# Designing a nanobody against a MazF family regulator

The target is a MazF family transcriptional regulator from Candidatus Desulfobacillus denitrificans.

Target sequence: MTNSDDARIRSWDVVILPFPFTERNAAKVRPAVVVSSEALHGRAGKFFLAMITSAGHAPVEGDVGISDIETAGLPVDSRVRPSKLATVERSAFRKRIGTLPKADRLHVLSSLHRFLAS

Starting nanobody, numbered sequentially along its chain: EVQLVESGGGLVQPGGSLRLSCAASGRTFIIFLMGWFRQAPGQEREFVALIFLRRPITDYSDSAKGRFTISRDNAKNTVYLQMNSLKPEDTGVYFCAALDIYTLELKYWGQGTQVTVSS

Computed backbone of the complex, before any changes:
């Protein structure tokens, strides 16, 4: 079965995409989770992504362990890193590989909230 | 350690086709996905296509969709890029890259193969 580029990307989807960084210009392909609301996706065509890293890397404050990596579509124990956010346009990706387990979502939101200005 | 070797580049007329190959060797069991990237002189390296080695998932850049097909032969540890309807804008060095399951980063890169589309 072929993968469709037309599948709608939703909040909490886990995606793989080429990823622009402010660092070196080398192209990067990394997993990430959509943490923005559907309102942003629909009208603005933009997505906030929190990076996903393997559990083999040292944890950083705010990291959230992924409780079910098979549901997330990942091959190894991994963490969401809410301190590493990016804004991308829909044209940057069209493929989801999984979804963040519901049990993890509140922890990610809590971590994001802690990092917002007050 | 993983080594990647590209082949199949060359000179082709607009509208023509080429098939690139990327042979992986070494500890290939640690590869999650492989992809193709290209770089024209003076430009940044840009994404072309990717394929997961253990899942039926592929993805393409907008410029590649409908013209390029990425595929794999697991028995040969090789990934292919079939490029049809080639345009001069497709000219560049094509690099194969592999994403490591332990770091989830593109860690391994080939040396590249030149593709030139001109009349």
């Amino acid at each position: 079965m072929t993968n469709s580029d037309d599948a709608r990307i939703r909040s909490w989807d886990v995606v793989i995409l080429p990823f622009p960084f402010t660092e070196r210009n080398a192209a990067k392909v990394r997993p990430a989770v959509v943490v923005s609301s559907e309102a942003l996706h629909g009208r603005a065509g933009k997505f906030f992504l929190a990076m996903i890293t393997s559990a083999g890397h040292a944890p950083v404050e705010g990291d959230v362990g992924i409780s079910d990596i098979e549901t997330a579509g990942l091959p190894v124990d991994s963490r969401v890193r809410p301190s590493k956010l990016a804004t991308v346009e829909r044209s940057a990706f069209r493929k989801r590989i999984g979804t963040l387990p519901k049990a993890d979502r509140l922890h990610v939101l809590s971590s994001l909230h802690r990092f917002l200005a007050s | 350690e993983v080594q990647l070797v590209e082949s199949g580049g060359g000179l082709v007329q607009p509208g023509g086709s080429l098939r690139l190959s990327c042979a992986a060797s070494g500890r290939t069991f640690i590869i999650f996905l492989m992809g193709w990237f290209r770089q024209a002189p003076g430009q940044e390296r840009e994404f072309v296509a990717l394929i997961f080695l253990r899942r039926p998932i592929t993805d393409y850049s907008d410029s590649a969709k409908g013209r390029f097909t990425i595929s794999r032969d697991n028995a040969k540890n090789t990934v292919y890029l079939q490029m049809n309807s080639l345009k001069p804008e497709d000219t560049g060095v094509y690099f194969c890259a592999a994403l490591d399951i332990y770091t989830l980063e593109l860690k391994y890169w080939g040396q590249g193969t030149q593709v030139t589309v001109s009349s």

All structures and binding outcomes here are computed predictions, with no affinity measurements behind them.

## Around V29 and the target's N-terminus

What does L33→R do to the starting design, our first incumbent? The binder's L33, in CDR1, rests against the target's I16 and V29. Predicted affinity falls sharply. The model cannot place the mutant reliably, probably because a charged side chain is costly to bury against two hydrophobic strand residues.

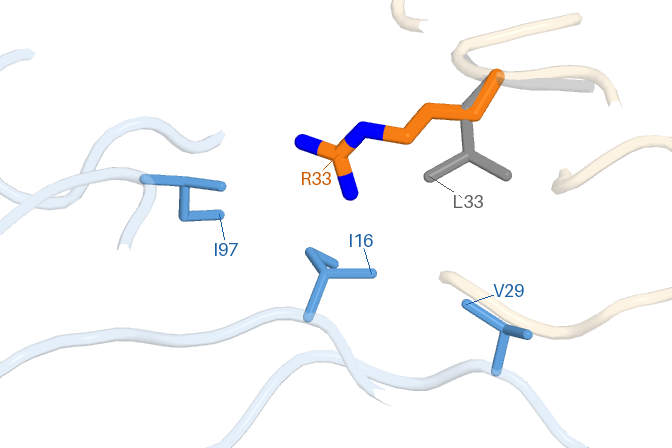
L33→R, overlaid on the earlier design's pose, near target I16, V29 and I97, with the old side chain gray, the new one orange and target residues blue. In every panel, a dashed line is a polar contact in that particular model; only those that persist from model to model count as bonds in the text.

How does T58→M fare in CDR2? The binder's T58 only grazes the target's N3 and K95. The mutant scores about level with the incumbent, which stays. Methionine still brushes K95, and binder L106 loses its contact with target K28. The longer side chain seems to find nothing useful to fill.

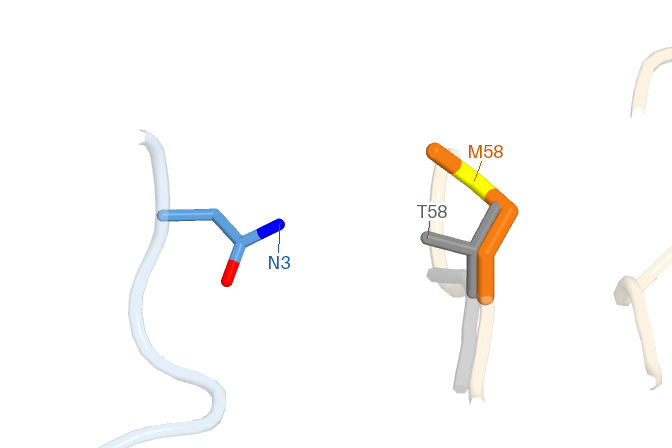
T58→M beside target N3.

What about L104→S in CDR3? The binder's L104 sits against the target's P31, S54 and P75. By the model, the mutant is far less likely to bind. No dependable pose emerges, and a small polar serine presumably leaves empty the hollow that leucine fills.

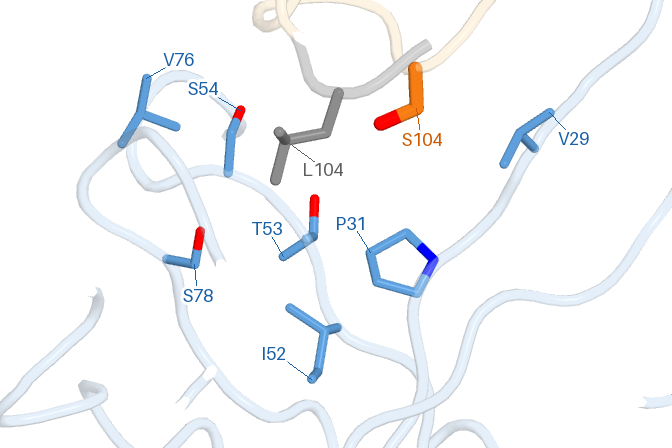
L104→S among target V29, P31, I52, T53, S54, V76 and S78.

What follows from P56→H? The binder's P56, in CDR2, makes only glancing contact with the target's M1 and N3. Predicted affinity falls, and the mutant's placement is uncertain. Such light contacts do not explain the loss, though proline's rigid ring may help hold CDR2 in shape.

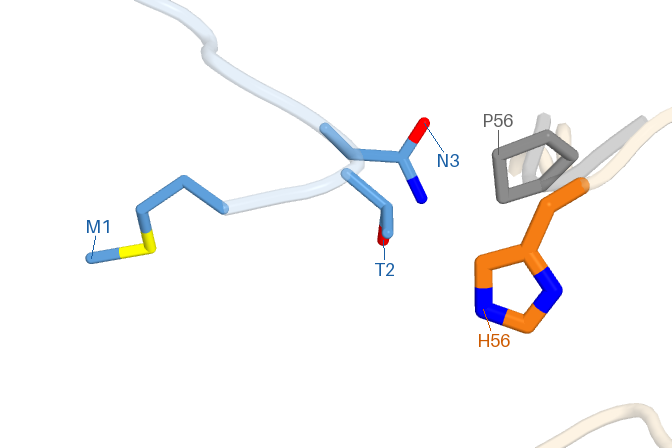
P56→H near target M1, T2 and N3.

## Beside K95 and P75

How does D59→G change things? The binder's D59, in CDR2, lies against the target's K95. This step scores above the starting design and becomes the incumbent.

Glycine itself only skims target F93 and K95, but its neighbours gain. Binder F47 and L50 now meet F93, and T58 forms a backbone hydrogen bond with K95. Binder K65 also no longer sits near the like-charged target R94. Removing the side chain probably lets this face settle closer, which appears to be worth more than an acid beside a lysine.

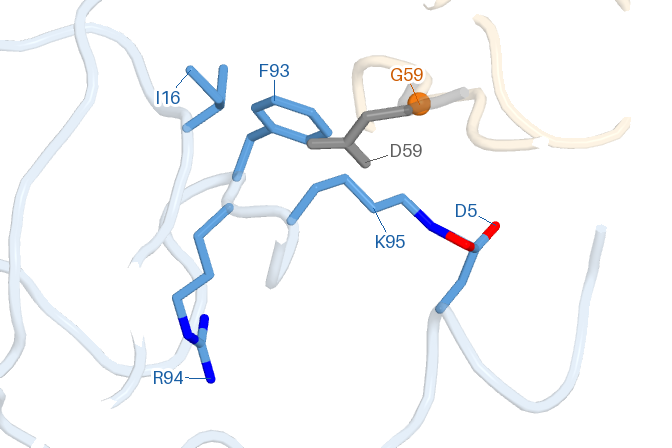
D59→G with target D5, I16, F93, R94 and K95.

What happens with I101→R? The binder's I101, in CDR3, leans on the target's P75. Predicted affinity rises, so R101 joins G59 in the incumbent. Arginine keeps the P75 contact, while binder E105 gains a hydrogen bond to target H57 and binder F52 sits against target I16. Arginine's carbon stem can plausibly cover the proline while its charge stays in water, although its own contacts do not explain the gain.

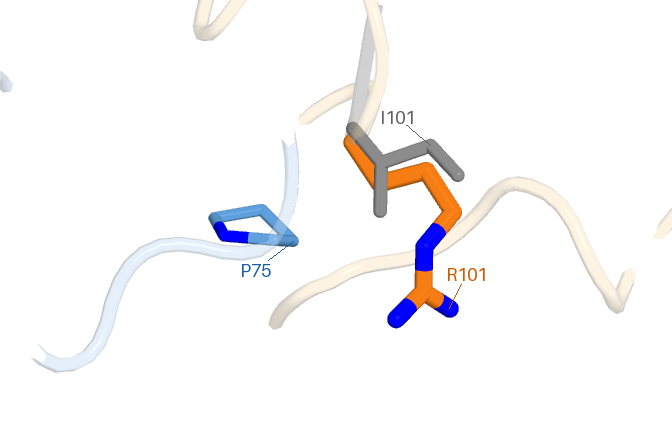
I101→R next to target P75.

## CDR1 and CDR2 against the strands and the P75 loop

What is the effect of F32→I? The binder's F32, in CDR1, also touches the target's P75. The mutant scores far below the incumbent. Isoleucine still reaches P75, but CDR3 rearranges: R101 moves from P75 to target V76, and T103 lies against target H57 while E105 loses its hydrogen bond there. A compact, branched side chain apparently cannot stand in for a broad ring.

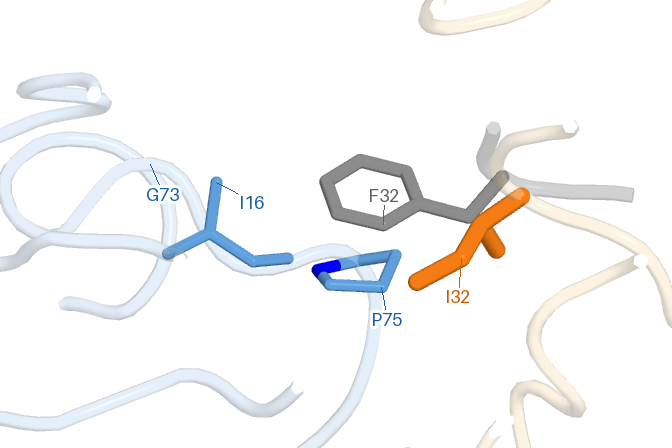
F32→I with target I16, G73 and P75.

Where does L50→W lead? In the incumbent's structure, the binder's L50, in CDR2, lightly touches the target's V29. Predicted affinity drops steeply. Tryptophan only grazes target R94, and binder E44 and R55 lose their packing against target N25 and I97, respectively. The bulky ring may prop the two surfaces apart.

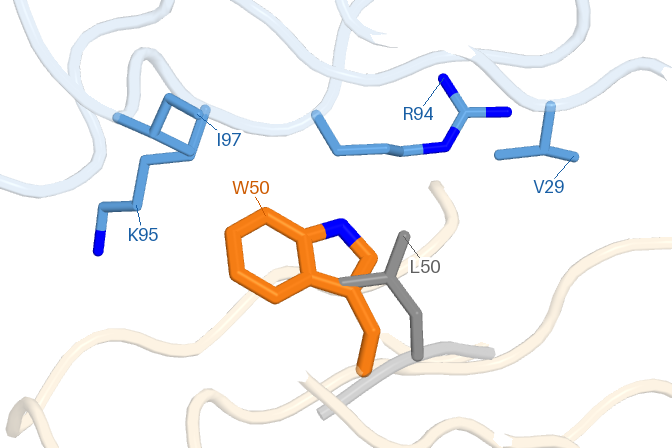
L50→W near target V29, R94, K95 and I97.

And F32→Q? The mutation again replaces the binder ring that rests on target P75. The model rates binding as much less likely and finds no reliable arrangement for the pair. Glutamine is polar and flexible, and likely lacks the flat nonpolar face that suits a proline.

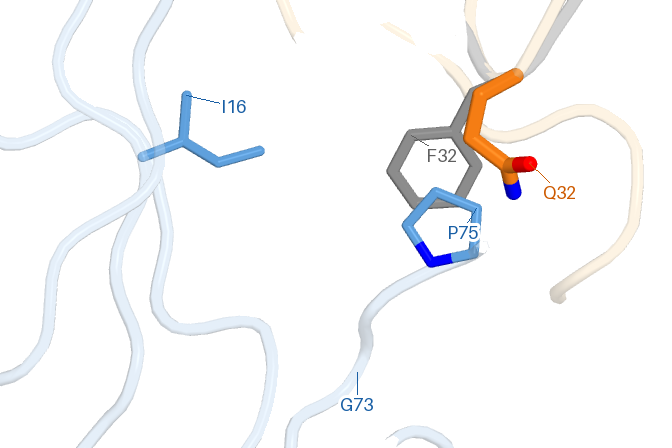
F32→Q with target I16, G73 and P75.

How does G59→T compare? The binder's G59 is just within reach of the target's K95. This step scores below the incumbent. Threonine presses against target R94, and binder E44 loses its packing with target N25. Both aspartate and threonine trail glycine here, suggesting a need for close approach or for glycine's backbone freedom.

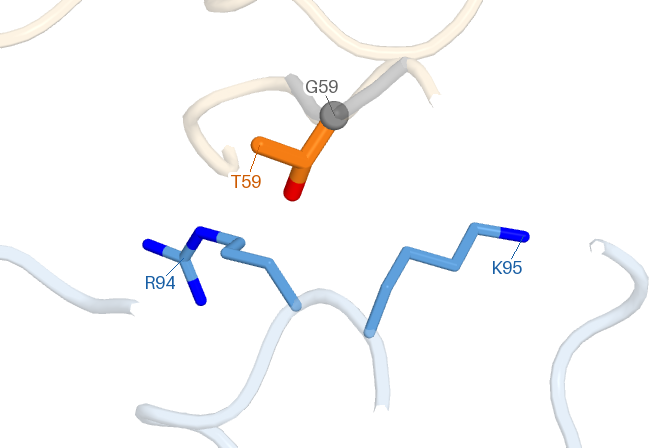
G59→T beside target R94 and K95.

What comes of F52→P? The binder's F52, in CDR2, lies across the target's I16 and I97. Predicted affinity falls a long way, and no trustworthy pose results. Proline removes the aromatic cover from those isoleucines and constrains the backbone, and either effect could be responsible.

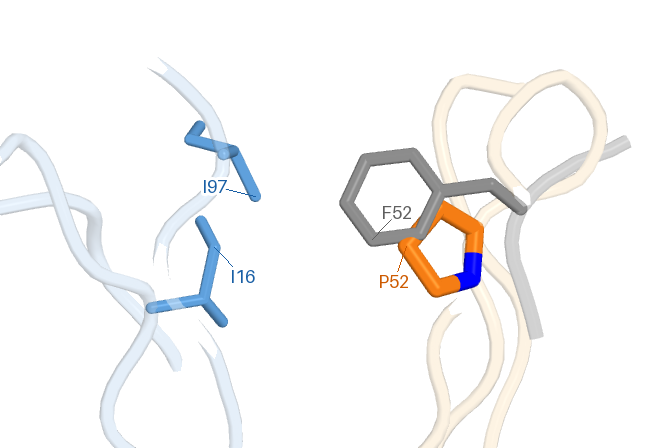
F52→P facing target I16 and I97.

What does F32→W bring? The binder's F32 still has target P75 as its main partner. By the model, the mutant is more likely to bind, and it becomes the incumbent, carrying G59 and R101 with it.

Tryptophan keeps P75 and extends to target I16, L74 and I97, although binder E44 loses its packing with target N25. The larger ring seems to bridge the target's loop and the hydrophobic strand residues beside it. With tryptophan ahead of phenylalanine, and isoleucine and glutamine far behind, aromatic area looks like what this site rewards.

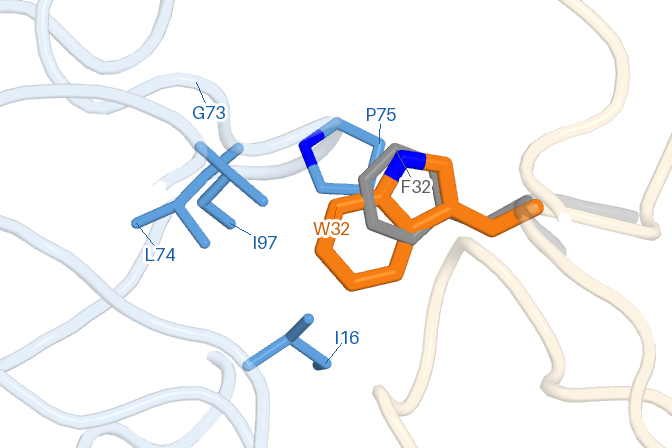
F32→W among target I16, G73, L74, P75 and I97.

## At H57 and along the K95 strand

What does T103→Q do in CDR3? The binder's T103 makes a backbone hydrogen bond with the target's H57. Predicted affinity holds steady, and the incumbent is kept. Glutamine preserves that bond and adds a side-chain bond to H57, which may do little more than replace one with water.

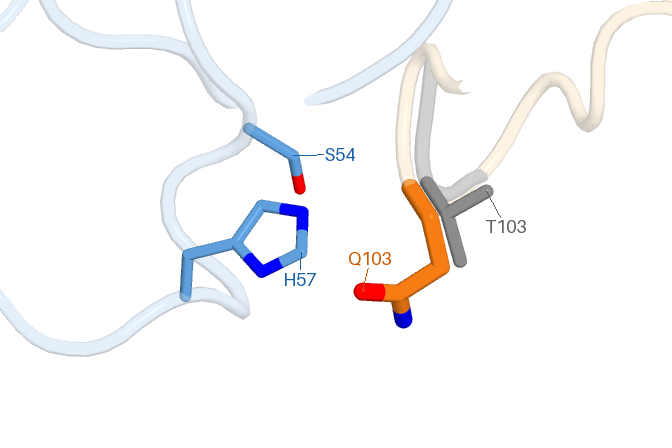
T103→Q near target S54 and H57.

How about T58→V? The binder's T58 is only in faint contact with the target's K95. The mutant scores much the same as the incumbent and is not adopted. Valine brushes K95 in the same way, and binder L106 picks up target K28. Threonine's hydroxyl appears dispensable.

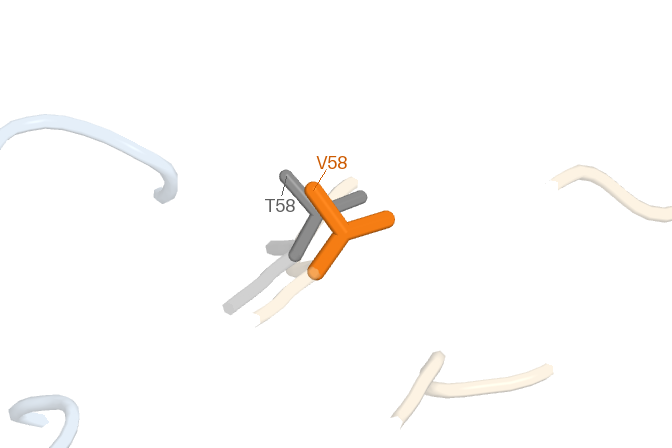
T58→V, with no target residue close enough to be drawn.

What is the result of I57→L? The binder's I57, in CDR2, rests on the target's K95. The model finds binding about as likely as before, so I57 stays. Leucine trades that contact for light ones with target R96 and I97, suggesting that the exact branching matters little at this spot.

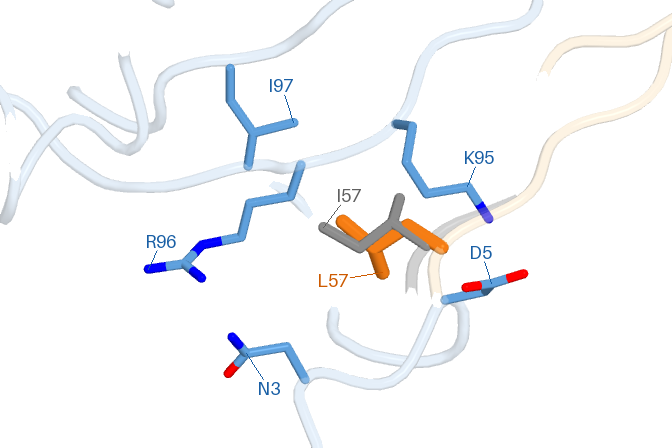
I57→L near target N3, D5, K95, R96 and I97.

How does T58→E turn out? The mutation puts an acid where the binder's threonine skims target K95. Predicted affinity is essentially unchanged, and so is the incumbent. Glutamate makes a backbone hydrogen bond with K95 but no salt bridge, and binder L106 again reaches target K28. Since methionine, valine and glutamate all match threonine, this side chain probably faces mostly solvent.

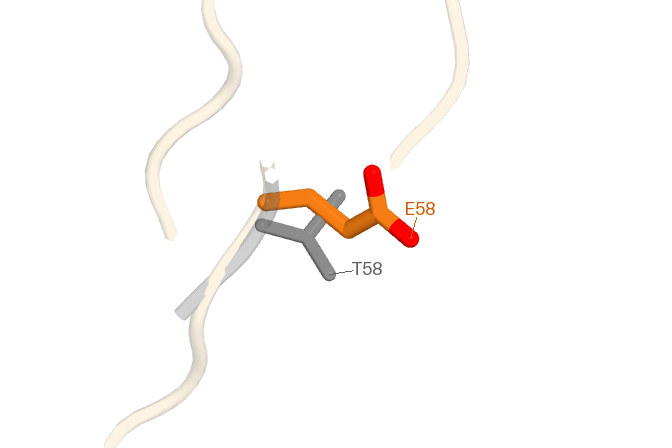
T58→E, with no target residue near enough to appear.

## CDR3 against V29, P31 and S54

What happens on making L106→V? The binder's L106 sits against the target's V29. The mutant scores far below the incumbent, and the model cannot settle on a pose. Valine is hydrophobic too, but it is shorter and branches next to the backbone, so it may miss V29 or distort the loop.

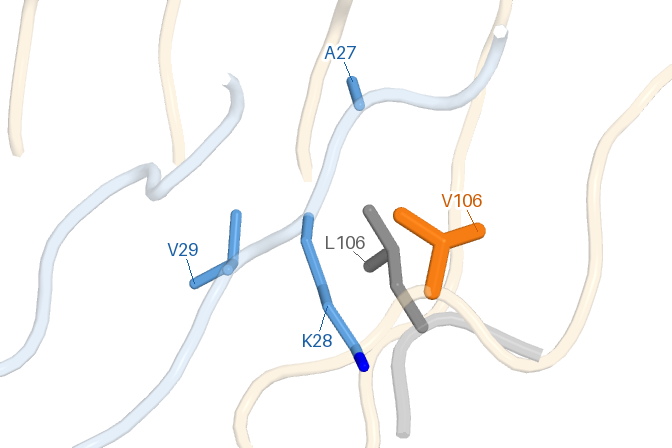
L106→V, overlaid on the earlier design's pose, near target A27, K28 and V29.

What does Y102→Q change? The binder's Y102 has only marginal contact with the target's S54 and V76. This step scores on a par with the incumbent and is not carried forward. Glutamine makes a backbone hydrogen bond with S54, and binder L106 touches target K28. The tyrosine ring seems to contribute little.

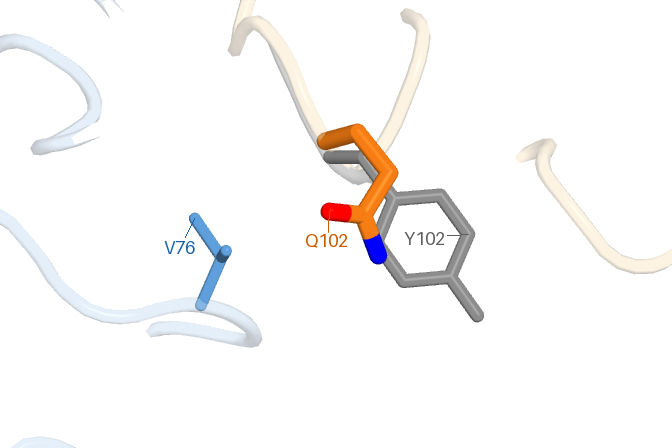
Y102→Q beside target V76.

Where does L104→V leave the design? In the incumbent, the binder's L104 nestles among the target's P31, T53, S54, P75 and V76. Predicted affinity falls heavily. Valine retains only P31, and binder T103 loses its backbone hydrogen bond with target H57. Serine also fared badly here, so the pocket probably needs leucine's reach as well as its nonpolar character.

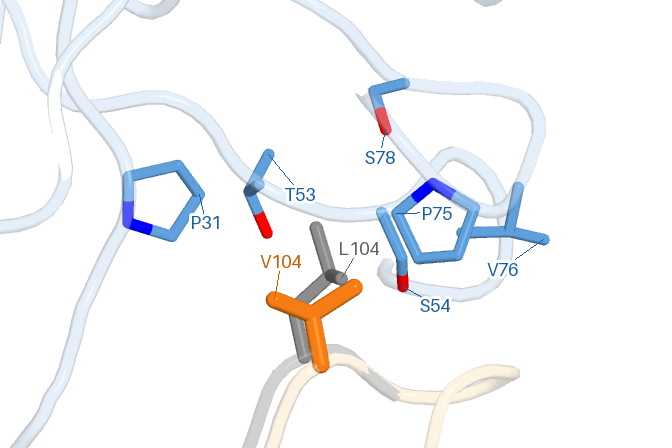
L104→V among target P31, T53, S54, P75, V76 and S78.

## The whole interface

The best design overall carries F32→W, D59→G and I101→R. It scores far above the starting nanobody, and its interface is modelled with confidence.

Final sequence: EVQLVESGGGLVQPGGSLRLSCAASGRTFIIWLMGWFRQAPGQEREFVALIFLRRPITGYSDSAKGRFTISRDNAKNTVYLQMNSLKPEDTGVYFCAALDRYTLELKYWGQGTQVTVSS

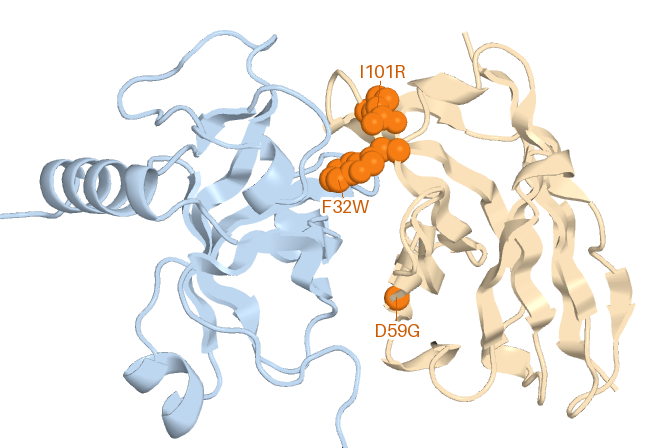
The final complex, with the target pale blue, the binder pale orange and the side chains that differ from the start as orange spheres.

The predictions favor a binder that covers this target's hydrophobic surface with closely fitted side chains. A large aromatic at binder position 32, tryptophan being the best tried, spans target I16, L74, P75 and I97. Binder F52 covers I16 and I97, with L33 also on I16. In CDR3, L104 fills the pocket between target P31, S54 and P75, and L106 lies on V29. Framework residues F37 and F47 extend the contact to target A27, P18 and F93, though neither was varied.

Around that core, the model prefers glycine at binder position 59, arginine at 101, and the original L50 and P56. Binder positions 57, 58, 102 and 103 tolerate the substitutions tried, and new hydrogen bonds there bring no clear predicted gain.

The changes to avoid in the binder, by these predictions, are a charge like arginine's at 33, a non-aromatic residue at 32, proline at 52, extra bulk at 50 or 59, and any shortening of the leucines at 104 and 106, even to valine.